Target, an AraC family transcriptional regulator from an unclassified Vibrio (possibly just one domain): MKTQTLEPFKIAYIRLTGPYGEGIPQAMEKIGEWAKSHDIPDANRVHIFHDDPDVTPAEACRADIGMMVPEDVETPHDIALQEIPAGEYATLRKIVTEFSQYGEMWQNLMEQIEASDSHMGDGPCFELYHTCDEQATDVSVYISLCNDQSSQKQQA

Starting minibinder, 65 residues: GFKLLEMFSVPKGKNKWMIMIILRDDDGDKYLIEALQDKHGKVLEISVYRLDKDSNKKFIFTIKF

The site combined target helices bearing Met28, Phe99 and Tyr102 with strands bearing Phe49, Glu127 and Tyr129. The binder's first strand lay across it, supported by neighboring strands. All structures and binding outcomes here were computed, not measured. Mutations always refer to the binder, and the parent is the best design so far.

The first design, with phenylalanine in place of Leu4 and Pro11, leucine for Met7 and histidine for Leu51, was predicted to bind far worse. Position 4 lost target Cys132 and Glu134, position 7 lost Val96 and its backbone hydrogen bond to Tyr102, and position 11 left Tyr20. A hydrogen bond from His51 to target Gln26 apparently could not compensate.

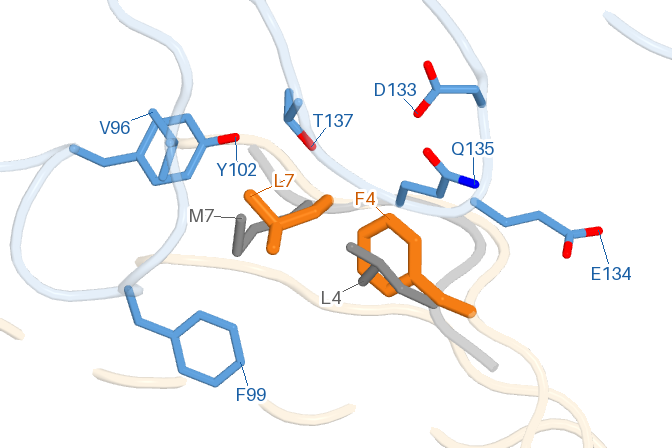
Leucine for Met7 and phenylalanine for Leu4 near target Phe99, Tyr102 and Glu134, with old side chains gray, new ones orange and target residues blue. Throughout, dashed lines are the polar contacts of just the one model drawn; only those that persist from model to model count as bonds in the text.

Tyrosine in place of Phe8, proline for Ser9, arginine for Gly13 and threonine for Lys53 hurt predicted binding. Tyr8 kept the old ring's contacts, while proline, which cannot donate hydrogen bonds, lost serine's bonds to target Glu127 and Tyr129. That suggested a cause without isolating one.

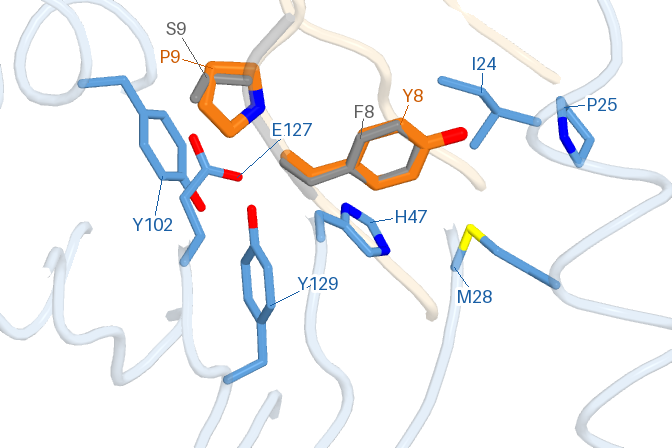
Tyrosine for Phe8 and proline for Ser9 near target Met28, Glu127 and Tyr129.

With asparagine in place of Met7, leucine for Lys39, methionine for Leu51 and arginine for Lys57, modelled binding was about the same. Asn7 gave up target Val96 and Phe99, but stayed against Tyr102 and hydrogen-bonded to it and Thr137. Polar contacts may have replaced the hydrophobic ones.

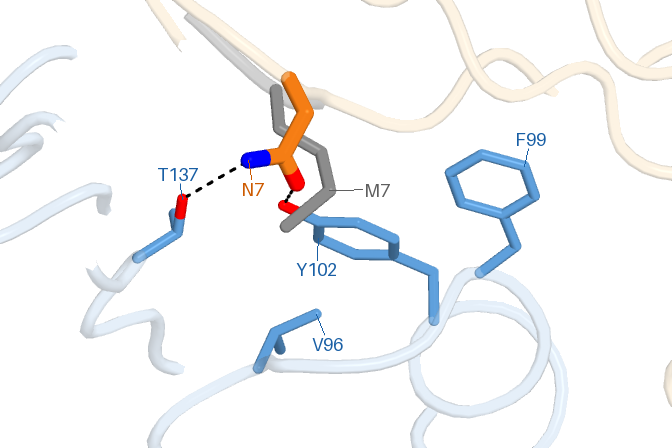
Asparagine for Met7 near target Tyr102 and Thr137.

By the model's reckoning, serine in place of Met7, tryptophan for Met18, isoleucine for Gln37 and histidine for Lys39 made a weaker binder. Ser7 hydrogen-bonded to target Tyr102 but, perhaps being too small, no longer packed against it. Position 37 lost its hydrogen bonds to the target backbone, and binder Trp17 lost target Trp106.

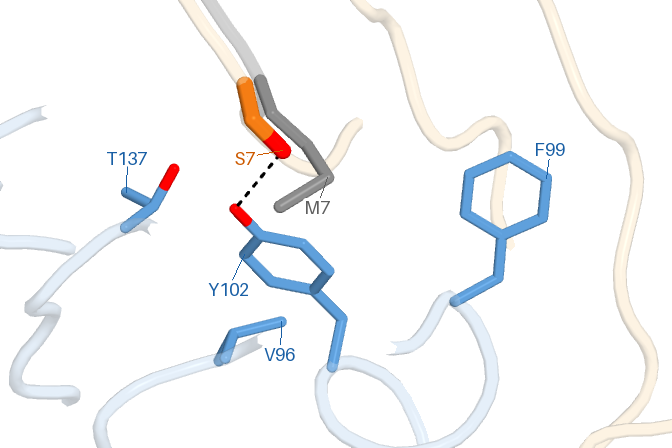
Serine for Met7 near target Val96, Phe99 and Tyr102.

The design with phenylalanine in place of Glu6 and leucine for Gln37 behaved like the parent in the prediction. Phe6 lay against target Met28 and Arg45. Leu37 traded hydrogen bonds to the backbone of target Phe99 and Gly103 for nonpolar contact with Phe99, possibly an even exchange.

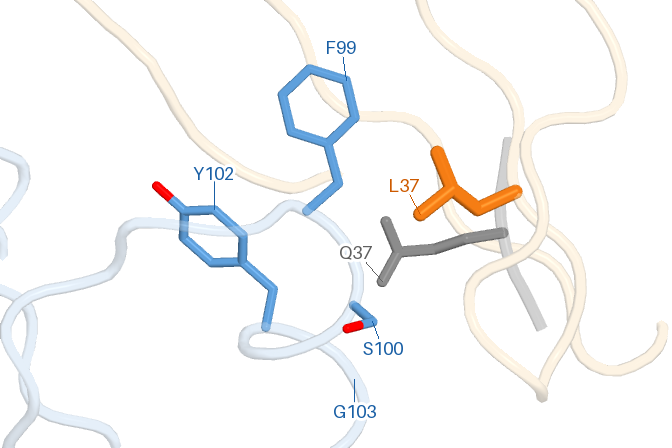
Leucine for Gln37 near target Phe99 and Gly103.

Leucine in place of Phe8 and isoleucine for Ser55 neither helped nor hurt computed binding. Leu8 still touched target Ile24, Met28, His47 and Tyr129, so this pocket seemed not to require a ring. Ile55 packed against target Glu29 where serine had hydrogen-bonded.

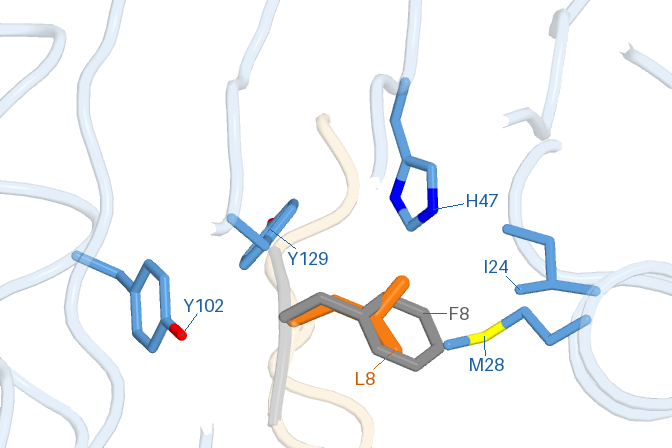
Leucine for Phe8 among target Ile24, Met28, His47 and Tyr129.

With asparagine in place of Val10 and tryptophan for Ile19, predicted binding was far worse. Asn10 put a polar amide against target Tyr20, Ile24 and Phe49, a greasy setting. Trp19 kept target Phe99 and Tyr102, but its bulk may have displaced binder Met7, which lost Phe99 and its backbone bond to Tyr102.

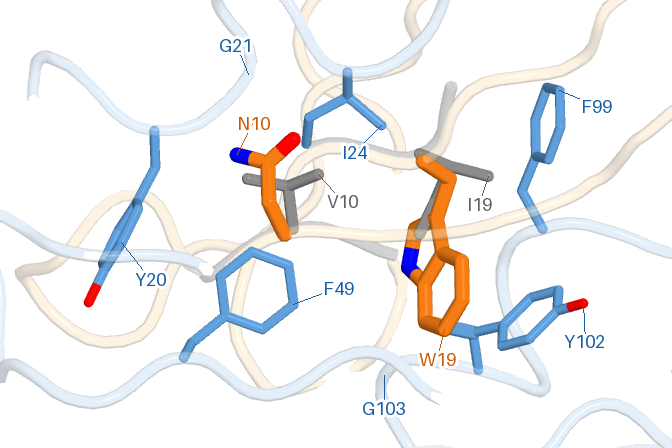
Asparagine for Val10 and tryptophan for Ile19 near target Tyr20, Phe49, Phe99 and Tyr102.

The model rated lysine in place of Ser9, leucine for Val10, glutamine for Lys14 and phenylalanine for Leu32 far weaker than the parent. Lys9 lay against target Tyr102 and Trp106 without serine's hydrogen bonds. Leu10, like Asn10, lost target Gly21, hinting that valine's compact branched shape mattered.

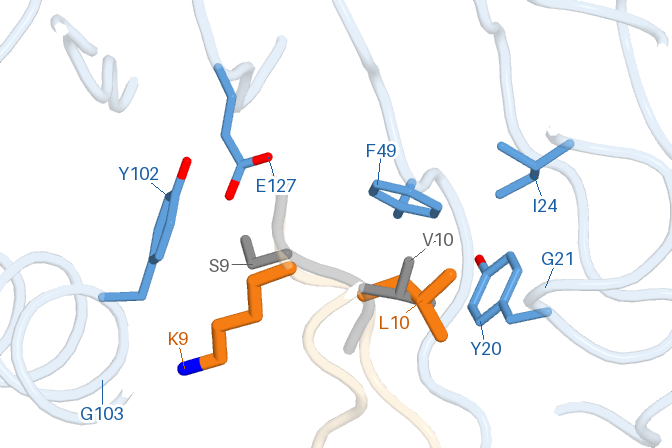
Lysine for Ser9 and leucine for Val10 near target Gly21, Phe49, Tyr102 and Glu127.

Arginine in place of Ile19 and leucine for Ala35 gave a compromised binder in the model. Both still touched target Phe99, and Arg19 hydrogen-bonded to its backbone, but binder Ser9 lost its bond to target Glu127. Larger side chains may have crowded this aromatic patch.

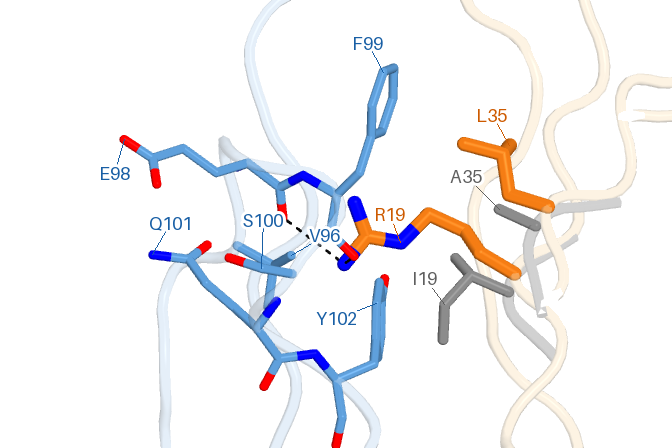
Arginine for Ile19 and leucine for Ala35 near target Phe99 and Tyr102.

Leucine in place of Met7 and methionine for Ile21 also hurt predicted binding. Met21 kept target Phe99, while Leu7 again missed Val96. Leucine may have lacked methionine's reach while offering no polar group in return.

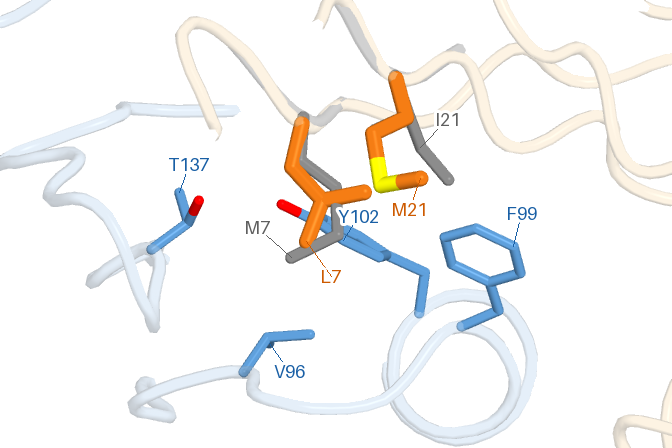
Leucine for Met7 and methionine for Ile21 near target Val96, Phe99 and Tyr102.

With glutamate in place of Met7, tyrosine for Phe8 and leucine for both Gln37 and Ser55, modelled binding was better, and this became the parent. Like asparagine, Glu7 both packed against and hydrogen-bonded to target Tyr102. Tyr8 occupied the same pocket, Leu37 covered target Phe99 and Ser100, and Leu55 lay across Pro25, Gln26 and Glu29. No single mutation could be credited.

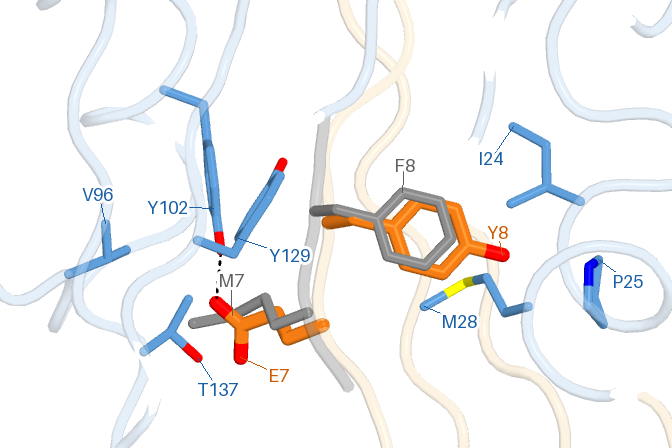
Tyrosine for Phe8 and glutamate for Met7 near target Ile24, Met28, Tyr102 and Tyr129.

By the model's reckoning, glycine in place of Asn15 and glutamine for Met20 made a stronger binder, and both were carried forward. Met20 had only grazed target Gly21 in the parent, whereas Gln20 packed against it and hydrogen-bonded to its backbone, which glycine leaves accessible. Position 15 had no lasting target contact either way, though glycine might have eased its loop.

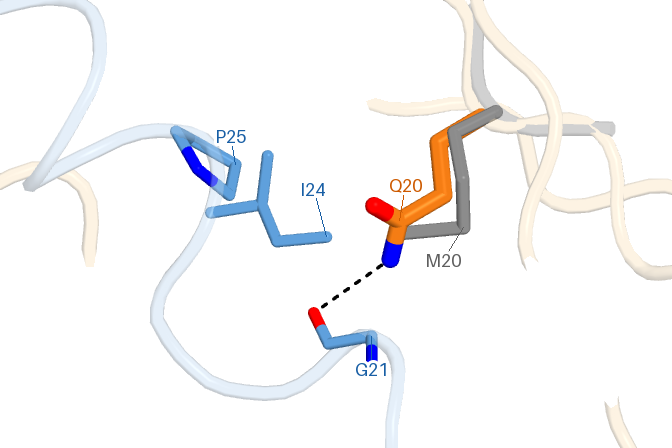
Glutamine for Met20 near target Gly21, Ile24 and Pro25.

The design with phenylalanine in place of Trp17, leucine for Ile19, glutamate for Ile22 and aspartate for Asn56 was predicted to bind worse. The smaller Phe17 touched target Tyr102 but lost Trp106, and Glu22 largely left Pro25. Leu19 kept its partners. Lost hydrophobic contact probably outweighed Asp56's hydrogen bond to target Gln26.

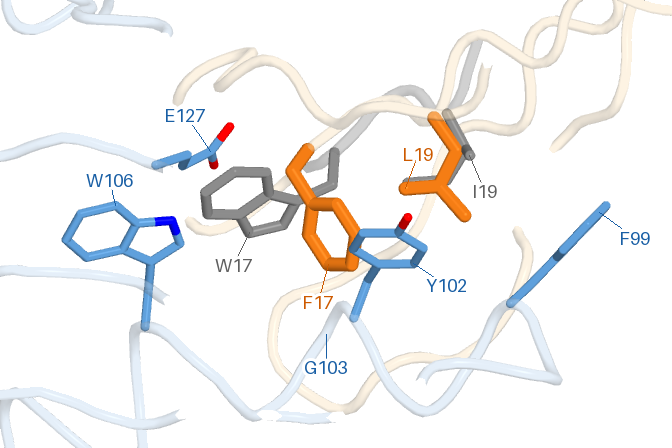
Phenylalanine for Trp17 and leucine for Ile19 near target Phe99, Tyr102 and Trp106.

Lysine in place of Glu6 and Glu7, with phenylalanine for Pro11 and Leu37, hurt computed binding. The charge reversals removed Glu6's salt bridge to target Arg45, present in this parent, and Glu7's hold on Tyr102. Phe11 again left target Tyr20. Any of these could have contributed.

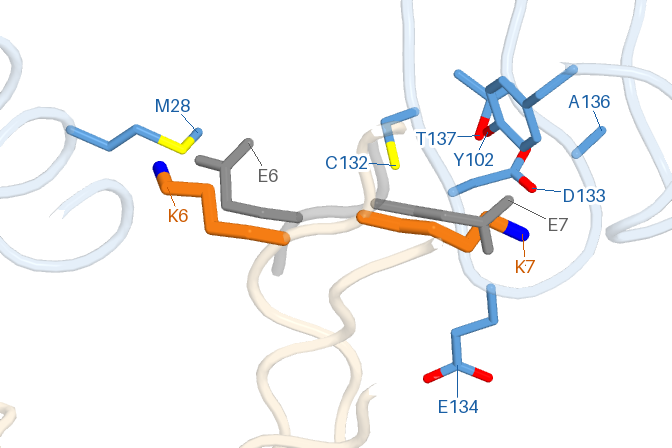
Lysine for Glu6 and Glu7 near target Met28, Tyr102 and Glu134.

With aspartate in place of Glu6 and valine for Leu37, predicted binding was essentially unaffected. The shorter acid still reached target Arg45 and Met28, and valine kept Phe99 while giving up Ser100.

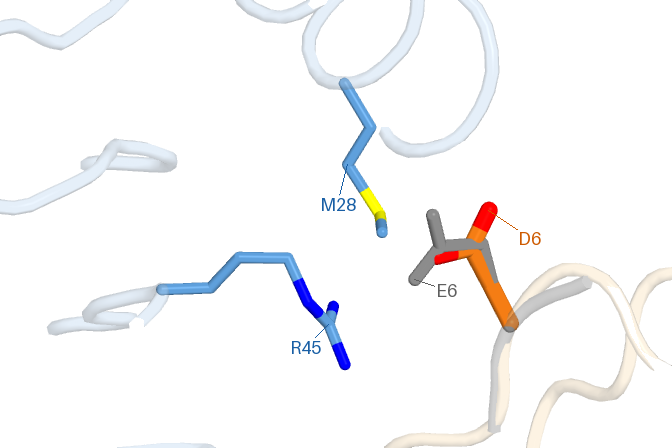
Aspartate for Glu6 near target Met28 and Arg45.

The model rated aspartate in place of Glu6, proline for Ser9, methionine for Lys30 and tyrosine for Leu37 about equal to the parent. Asp6 kept target Arg45, and Tyr37 kept Phe99 and Ser100. Yet Pro9 lost serine's hydrogen bonds and Met30 lost a salt bridge to target Glu29. The contacts did not explain this tolerance, which cast doubt on blaming proline alone earlier.

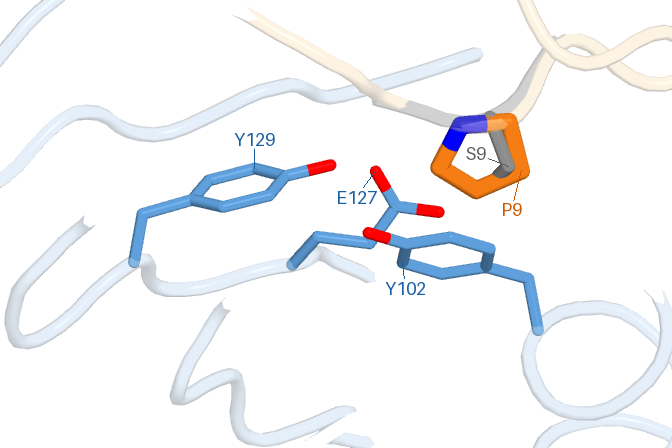
Proline for Ser9 near target Tyr102, Glu127 and Tyr129.

The best design carried Glu7, Tyr8, Gly15, Gln20, Leu37 and Leu55, and was predicted to bind far better than the start, with a confidently modelled interface: GFKLLEEYSVPKGKGKWMIQIILRDDDGDKYLIEALLDKHGKVLEISVYRLDKDLNKKFIFTIKF

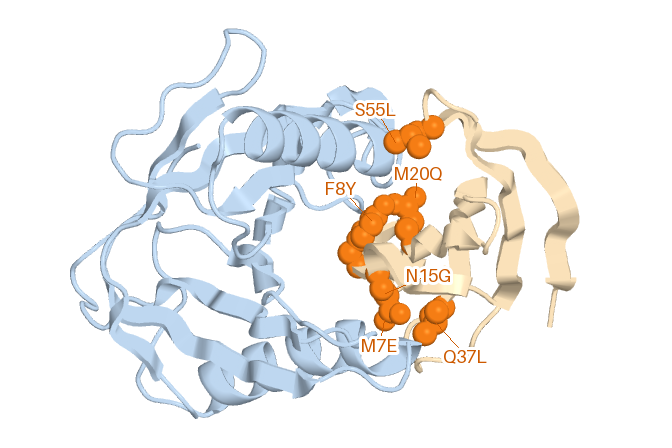
The whole final complex, with the target pale blue, the binder pale orange and side chains that differ from the start as orange spheres.

Since mutations always came in groups, these preferences are inferences. Along the binder's first strand, the predictions favored a polar residue at 7 that both packs against and hydrogen-bonds to target Tyr102, a sizeable hydrophobic or aromatic residue at 8, and Val10 and Pro11 against target Tyr20 and Phe49. Serine at 9 and an acid at 6 suited target Glu127 and Arg45, though neither appeared essential.

On the supporting strands, the predictions favored Trp17 against target Trp106, Ile19, Ile21 and Ala35 around Phe99, glutamine at 20 for the Gly21 backbone, and Ile22 and Leu55 over Pro25. Position 37 tolerated hydrophobic side chains of several sizes. They argued against leucine, serine or lysine at 7, lysine at 9, phenylalanine at 11, and replacing Val10 or Ile19.